# Editing a nanobody against an MmcQ/YjbR family DNA-binding protein

Target, an MmcQ/YjbR family DNA-binding protein: MATWDDVRRIAAALPEVTEHASYDGRPVWRVKDKAFAWDRPLRQADLAALGRTAPDGPVLAARVPDLGAKEALLADDPTVYFTTPHFDGFPAVLVRLDGVTTDDLQELLTEAWLCRAPKRLANQYEADH

Starting nanobody, numbered sequentially along the chain: QVQLVESGGGLVQAGDSLTLSCAASGRTFSIKVMGWFRQHPGKEREFVASIFRDDGSTYYADSVKGRFTISRDDVKNMVYLQMNSLKPEDTAVYYCAAFEHEEFYYGGGGHAYWGQGTQVTVSS

Co-folded model of the target and the binder:
């Protein structure tokens, strides 16, 4: 199952990615100046909304291309991918890090990077891969 | 659209207190996080404090912890920054910021809303 070291390794392999500390000291991954993934523990409002279904392990937030892609992930594996009212209408998904495979994590982070990277950089990446 | 207007800046002496206010107007129901940033002359804008709308969680830059307090009034769509024990190093233009989502204050201002800023000058 995936770890924060897996997230760092996968993100670092993508072009132009930098890791930054959030205001509470947790990692945020950017391509150029755009965040595409971050360490996002649940807050009290999230726990209240999720109730008994709230995961108690590490949570990763990742951008997705659009709300359709978000709904597809949520439907595909609801034991791994989830959301909260805080994220309603926003193209990002929450991930149970200890429930996702490293293969799926790599695909997720690559797609998050692609949708945040400048178009020229994203197009070049897709042409090379 | 959301508009932000800061007020309360000015010239004060070291050790003084000052309260900044930020009035938000427009489609404010979509705002999830509000905060204060500041920009020192010749430097990049830096984080000062933030407050989450859903549970009132607050976060502070290390340089202001214990001296500054962010608060909000959701009925009035106001955010405040109480600045105590001001130092010359606090001299900056202070900006109110509103974010439809938290990731924007980590890395991109594309969908963030900013005020025009208010100058705070702390003389020794």
């Amino acid at each position: 199952m995936a770890t924060w070291d897996d997230v760092r390794r996968i993100a670092a392999a993508l072009p132009e990615v930098t890791e930054h500390a959030s205001y509470d000291g947790r990692p945020v991954w950017r391509v150029k100046d755009k965040a595409f993934a971050w360490d996002r523990p649940l807050r009290q409002a999230d726990l209240a909304a999720l109730g008994r279904t709230a995961p108690d392990g590490p949570v990763l937030a990742a951008r997705v291309p659009d709300l359709g892609a978000k709904e597809a992930l949520l439907a595909d594996d609801p034991t791994v991918y989830f959301t909260t009212p805080h994220f309603d209408g926003f193209p990002a998904v929450l991930v149970r890090l200890d429930g996702v495979t490293t293969d799926d994590l790599q695909e997720l982070l690559t797609e998050a990077w692609l949708c945040r990277a400048p178009k020229r950089l994203a197009n070049q990446y897709e042409a090379d891969h | 659209q959301v508009q932000l207007v800061e007020s309360g800046g000015g010239l004060v002496q070291a050790g003084d207190s000052l309260t900044l206010s930020c009035a938000a107007s427009g489609r404010t129901f979509s705002i999830k996080v509000m905060g204060w940033f500041r920009q020192h002359p010749g430097k990049e804008r830096e984080f000062v404090a933030s407050i989450f709308r859903d549970d009132g969680s607050t976060y502070y830059a290390d340089s202001v912890k214990g001296r500054f307090t962010i608060s909000r009034d959701d009925v009035k769509n106001m955010v405040y920054l109480q600045m105590n024990s001001l130092k010359p190093e606090d001299t900056a233009v202070y900006y109110c910021a509103a974010f439809e989502h938290e990731e924007f204050y980590y890395g991109g201002g594309g969908h963030a809303y900013w005020g025009q800023g208010t100058q705070v000058t702390v003389s020794s």

However plausible they look, all structures and binding effects here are computed predictions, not measurements.

## H101K

Problem: Report the expected binding outcome of H101K relative to the reference, the best design so far (here, the starting nanobody).

Solution: Likely much impaired. Binder H101, in CDR3, rests against target F87 and F90, whereas the lysine mutant has no reliable pose. A flexible, charged chain may be a poor substitute for a ring beside these aromatics.

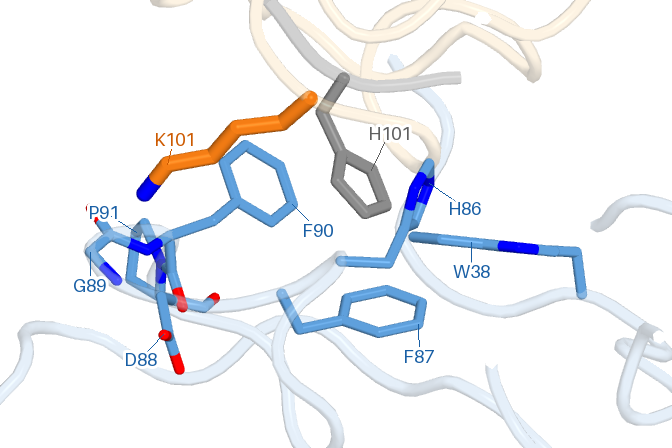
H101K overlaid on the reference near target F87 and F90, with the old side chain gray, the new one orange and target residues blue. Each close-up shows one of several predicted models, with close polar atoms joined by dashes; the text goes by what most predictions agree on, which may be fewer bonds.

## H101R

Problem: Is H101R predicted to make this nanobody a better binder?

Solution: No, a far worse one. Arginine can stack on aromatic rings, yet no dependable pose emerges to replace the histidine's fit against target F87 and F90. As with lysine, length and positive charge may be the trouble.

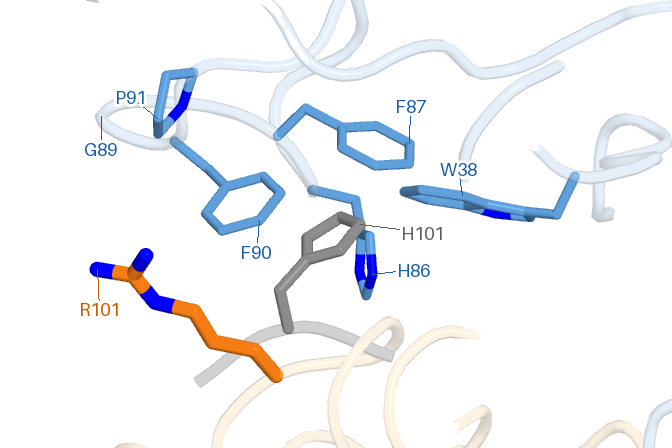
H101R near target H86, F87 and F90.

## D55L and E102Y

Problem: Are D55L and E102Y together predicted to harm or help the complex?

Solution: They are expected to be very harmful. Binder D55, in CDR2, forms a salt bridge with target R43 and a hydrogen bond to the Q44 backbone. Binder E102, in CDR3, pairs with target R40 and hydrogen-bonds to W38 and H86. The mutant cannot be placed confidently. Removing two acids that face arginines is a plausible cause, but their shares are unknown.

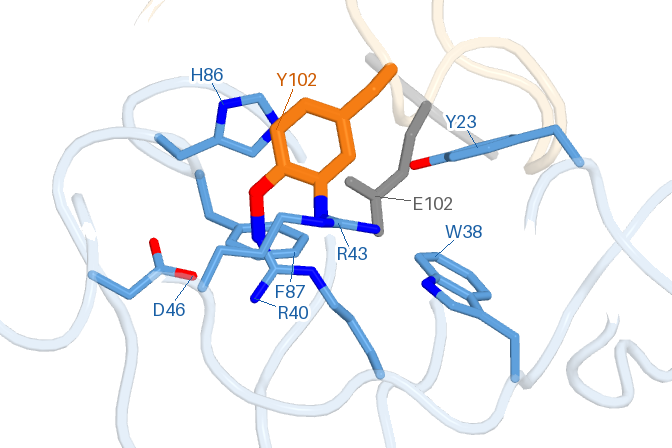
E102Y among target W38, R40, R43 and H86.

## H101T and G107R

Problem: Evaluate the effect of H101T with G107R on predicted affinity.

Solution: Predicted affinity falls sharply, and the model settles on no clear pose. The binder gives up the ring that meets target F87 and F90, while a bulky cation replaces a CDR3 glycine that grazes target R30 and D33. Either edit could be responsible.

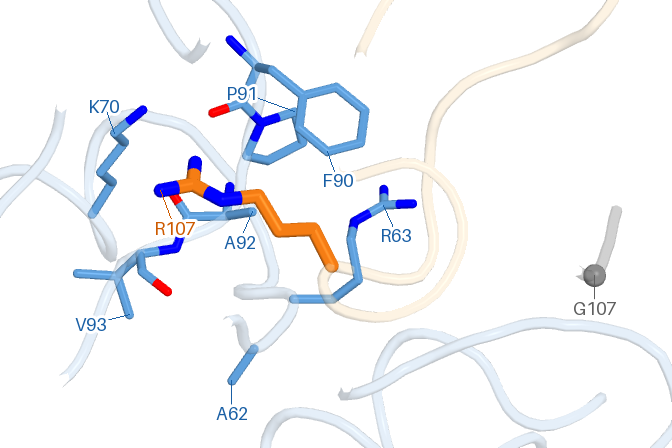
G107R overlaid on the reference, with target R63, K70 and F90.

## D54I

Problem: Characterise the expected effect of D54I on binding.

Solution: Unfavourable: predicted binding suffers. Binder D54, in CDR2, pairs with target R43 and touches A45, though it lies near the like-charged D46. Isoleucine contacts target A45 and H86 but cannot form the salt bridge. Binder D55 and E103 also lose their bridges to target R43 and R116, and binder Y105 its backbone hydrogen bond to target Y23. These polar losses probably outweigh the added packing.

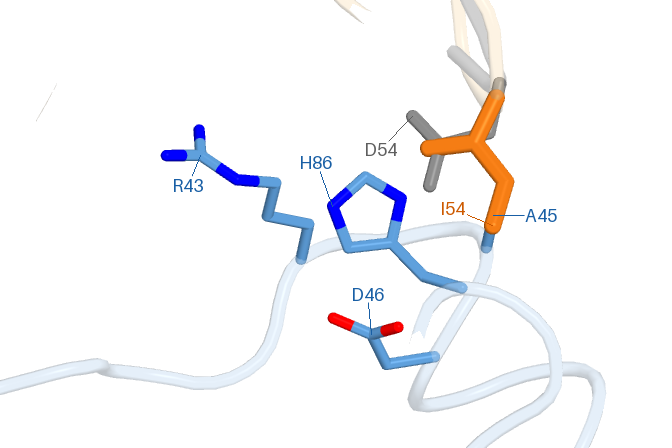
D54I beside target R43, A45, D46 and H86.

## D55W, H101R and Y106L

Problem: Do D55W, H101R and Y106L give better predicted affinity than the reference has?

Solution: No, far poorer predicted affinity, with no trustworthy pose. The mutant lacks an acid facing target R43, the histidine facing F87 and F90, and the CDR3 tyrosine that lies against target S22, V28 and W38. H101R is very damaging alone, so little can be learned about the other edits.

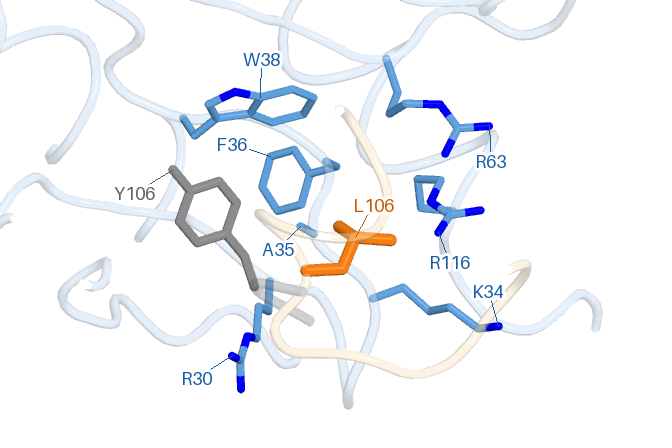
Y106L overlaid on the reference, with target R30, A35 and W38.

## K32R, D54S and H101G

Problem: Report the expected binding outcome of K32R, D54S and H101G relative to the reference.

Solution: Likely much impaired. In the reference, binder K32 of CDR1 touches target H86, binder D54 pairs with target R43, and binder H101 meets target F87 and F90. With all three changed, the pose is uncertain and no single edit can be blamed.

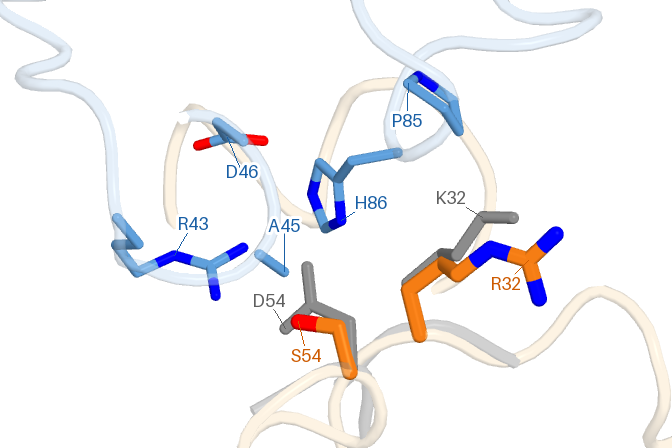
D54S and K32R overlaid on the reference near target R43, D46 and H86.

## F52G, Y59L and E102R

Problem: Are F52G, Y59L and E102R predicted to make a better binder?

Solution: No, about the same, so the reference stays. In CDR2, glycine gives up the packing of binder F52 on target R43 and H86, while L59 meets target R43 rather than D24. Binder R102 touches target H86 but loses the glutamate's bridge to R40. The pose shifts: binder D62 reaches target D24, and binder E103 reaches target H86 and F87. These new contacts may offset the losses.

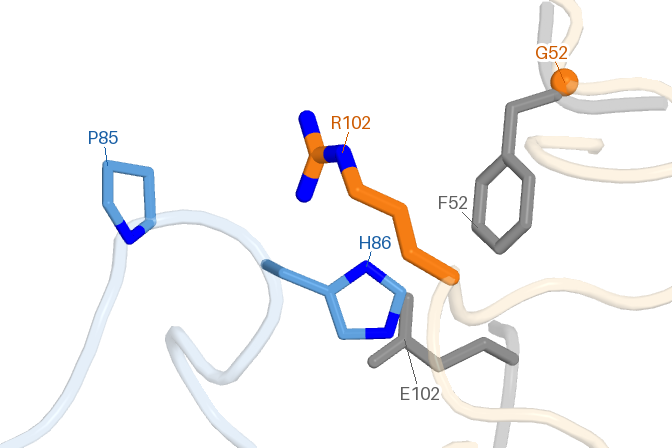
E102R and F52G with the reference overlaid, near target P85 and H86.

## F52W

Problem: Is F52W predicted to harm or help the complex?

Solution: It is expected to help, and this mutant becomes the reference. Like the phenylalanine, binder W52 lies against target R43 and H86, and its broader ring may cover them better. Nearby, binder D54 gains a hydrogen bond to target H86, although binder Y105 loses its backbone bond to target Y23.

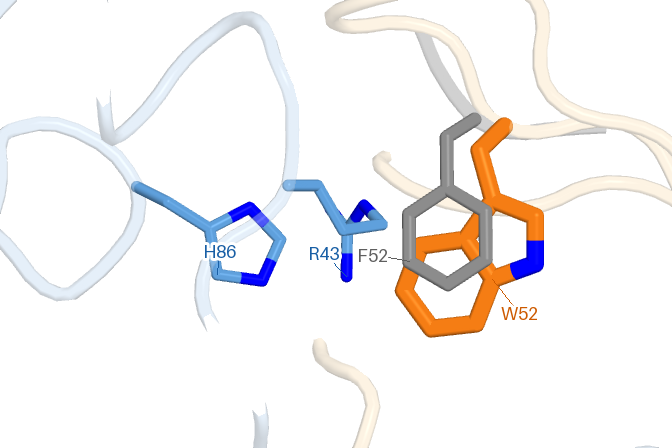
F52W beside target R43 and H86.

## S57D and G107S

Problem: Evaluate the effect of S57D with G107S on predicted affinity.

Solution: Predicted affinity increases, and both edits join F52W in the reference. Binder S57, in CDR2, only brushes target R43, whereas aspartate forms a salt bridge with it. Binder S107 turns the glycine's glancing contact into a hydrogen bond to the target A35 backbone. Binder Y59 also gains a hydrogen bond to target R43, while binder D54 loses its bridge to that arginine but escapes the like charge of target D46. Either edit, or both, may supply the gain.

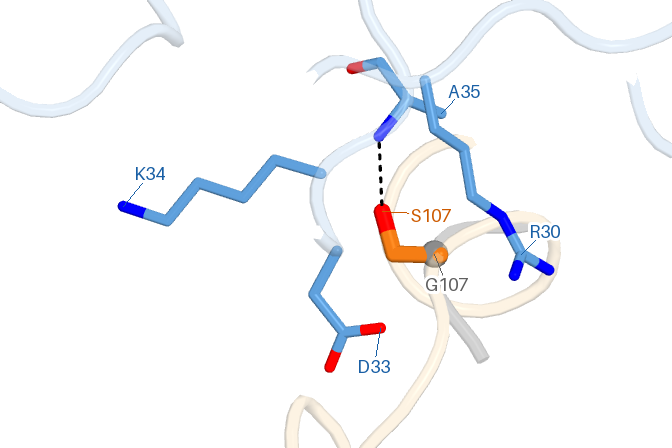
G107S near target R30, D33, K34 and A35.

## Y59V, Y105V and G108S

Problem: Characterise the expected effect of Y59V, Y105V and G108S on binding.

Solution: Strongly unfavourable: predicted binding suffers. In the reference, binder Y59 engages target D24 and R43, binder Y105 rests on target Y23, and binder G108 bonds backbone to backbone with target D33. The mutant binds in a different modelled pose, with the valines at 59 and 105 on target P91 and F90, and the serine skimming target R40, R43 and H86. The original pose may depend on the tyrosines' bulk, the glycine's flexibility, or both.

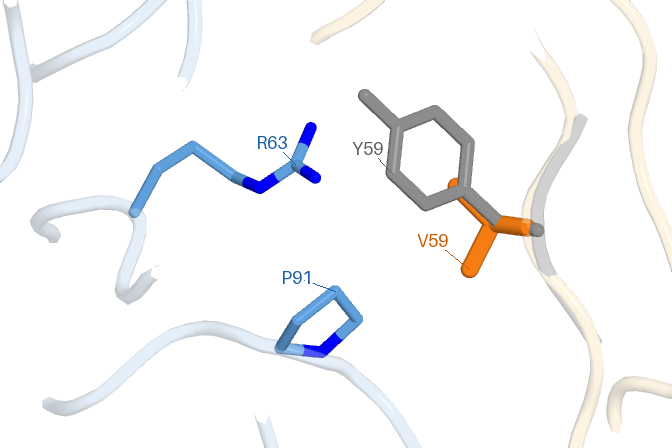
Y59V with the reference overlaid, near target R63 and P91.

## K32R

Problem: Does K32R give better predicted affinity than the reference has?

Solution: No, poorer predicted affinity. Lysine and arginine carry the same charge and both touch target H86, so the contacts do not explain the drop.

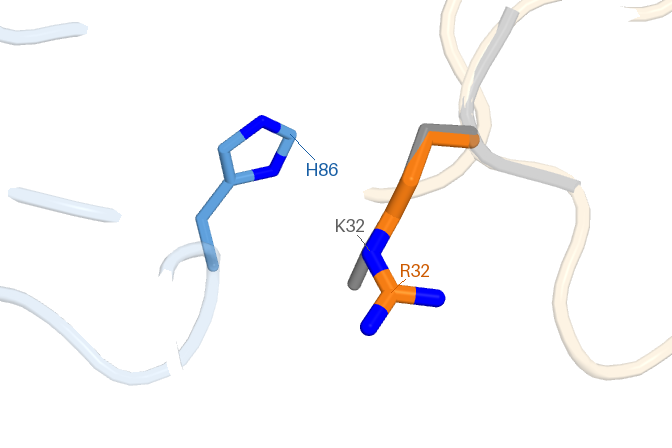
K32R beside target H86.

## E102D

Problem: Report the expected binding outcome of E102D relative to the reference.

Solution: Likely much impaired. Binder E102 pairs with target R40, hydrogen-bonds to W38 and H86, and lies against F87. Aspartate keeps the charge but is one methylene shorter, and the mutant has no reliable pose. Holding this arrangement probably takes glutamate's reach as well as its charge.

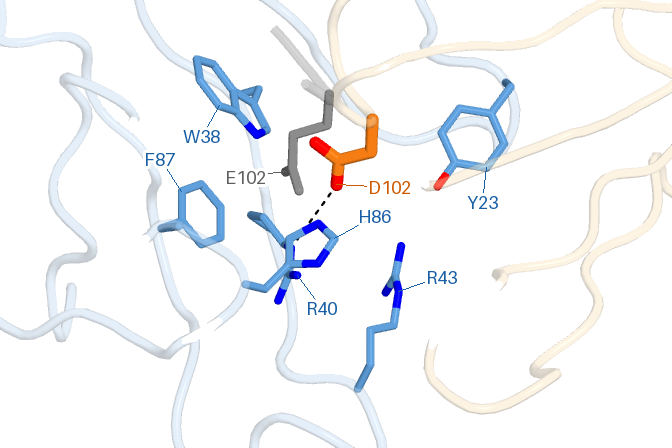
E102D among target W38, R40, H86 and F87.

## D57L, Y106F and S107T

Problem: Are D57L, Y106F and S107T predicted to make a better binder?

Solution: No, a far worse one, with no convincing pose. Leucine cannot keep the salt bridge from binder D57 to target R43. Phenylalanine drops the hydroxyl from the ring lying against target S22, V28 and W38, and threonine adds a methyl where binder S107 bonds to the target A35 backbone. Their effects cannot be separated.

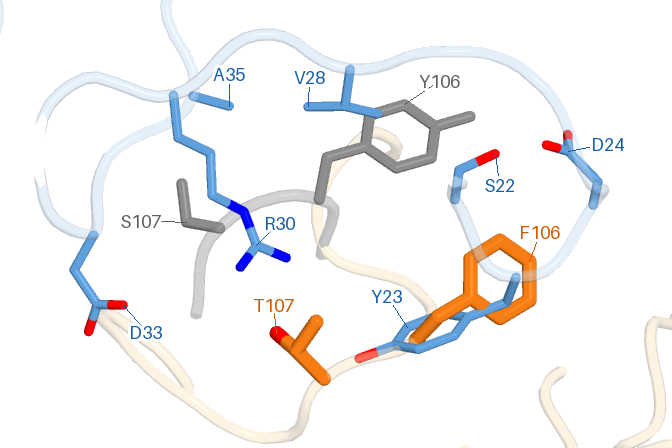
Y106F and S107T overlaid on the reference, with target S22, V28, R30 and A35.

## D54N, Y59V and Y106L

Problem: Are D54N, Y59V and Y106L predicted to harm or help the complex?

Solution: They are expected to be very harmful. Binder N54 loses the aspartate's hydrogen bond to target H86, though binder D55 picks one up. Binder V59 touches target R43 without the tyrosine's hydrogen bond or its contact with D24. Binder L106 keeps target V28, W38 and the backbone bond to R30, but loses S22. Binder W52 and E102 also lose some packing, so the damage may be cumulative.

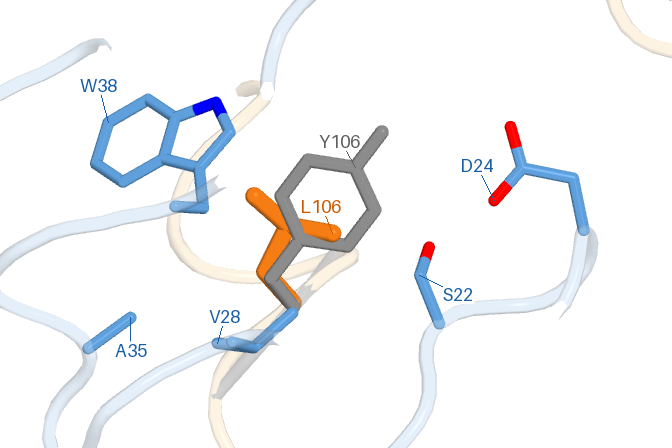
Y106L near target S22, V28 and W38.

## H101T

Problem: Evaluate the effect of H101T on predicted affinity.

Solution: Predicted affinity decreases greatly. In the reference, binder H101 meets target F87 and F90 and hydrogen-bonds to the H86 backbone; threonine makes no lasting contact. The pose shifts, and binder E103, F104 and H111 come away from target A35, F90 and K34, respectively. With these neighbours, the histidine seems to help seat CDR3.

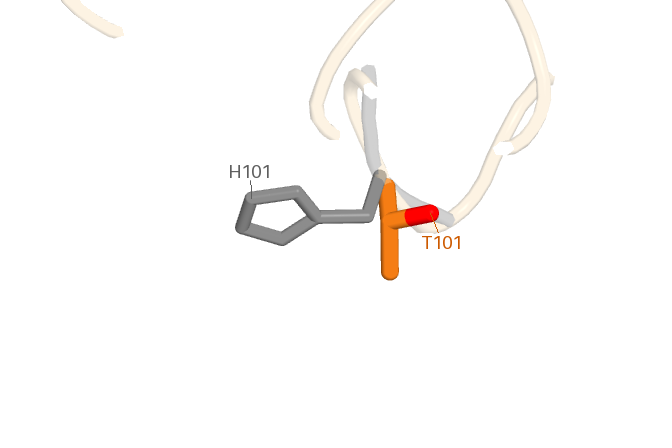
H101T with the reference overlaid.

## V33A, H101T and F104D

Problem: Characterise the expected effect of V33A, H101T and F104D on binding.

Solution: Favourable: predicted binding improves, and all three edits are kept. Binder position 33, in CDR1, has no stable target contact before or after. Binder D104 gives up the phenylalanine's contact with target F90, while T101 now touches F90 but lacks the histidine's other contacts. Binder K32 and D55 gain hydrogen bonds to the backbones of target H86 and Q44, and binder D54 packs against target H86. Binder D57 loses its bridge to target R43, and binder E103 its contact with target W38.

Since H101T alone is very damaging, V33A, F104D or both must change how it is tolerated, perhaps by letting the loops settle differently.

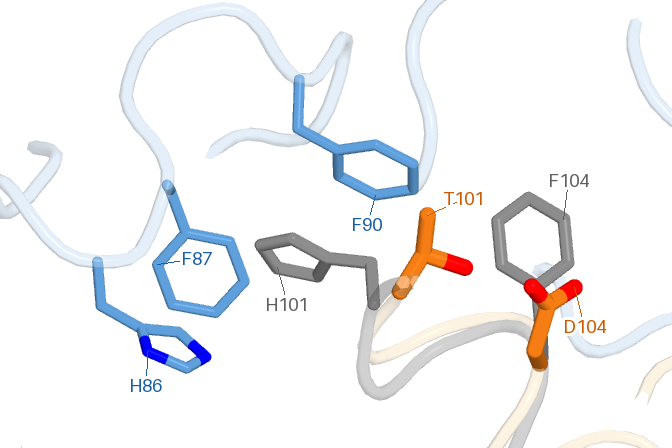
H101T and F104D near target H86, F87 and F90.

## The overall best design

The best design carries V33A, F52W, S57D, H101T, F104D and G107S. It has a confidently modelled interface and is predicted to bind far better than the starting nanobody.

Final sequence: QVQLVESGGGLVQAGDSLTLSCAASGRTFSIKAMGWFRQHPGKEREFVASIWRDDGDTYYADSVKGRFTISRDDVKNMVYLQMNSLKPEDTAVYYCAAFETEEDYYSGGGHAYWGQGTQVTVSS

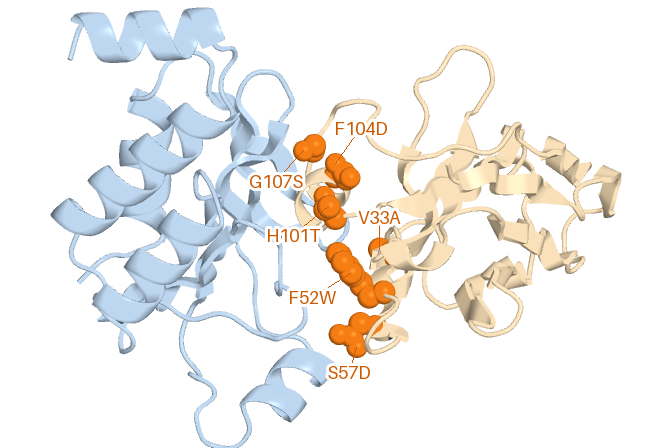
The whole final complex, with the target pale blue, the binder pale orange and side chains that differ from the start as orange spheres.

## What this target wants from a binder

The predictions favor acids facing the target's arginines. In the final model, binder E102 pairs with target R40 and R43 and hydrogen-bonds to W38 and H86, and binder E103 pairs with target R63 and R116. In CDR2, they favor aspartates at 54 and 55, which bond to target H86 and the Q44 and A45 backbone.

They also favor aromatic packing: binder W52 on target R43 and H86, binder Y59 on target D24, and binder Y106 on target S22, V28 and W38. Binder F37, F47 and Y105 gather around target Y23, though the two framework positions are untested, as is E103. Small binder residues at 107 and 108 bond to the backbone of target A35 and D33, and serine at 107 is favored together with aspartate at 57.

The predictions disfavor arginine at binder position 32, isoleucine at 54, lysine or arginine at 101, and a shorter acid at 102. Replacing the tyrosines fares badly in most combinations tried. Position 101, facing target F90, depends on its surroundings: histidine is favored unless threonine comes with the V33A and F104D pair.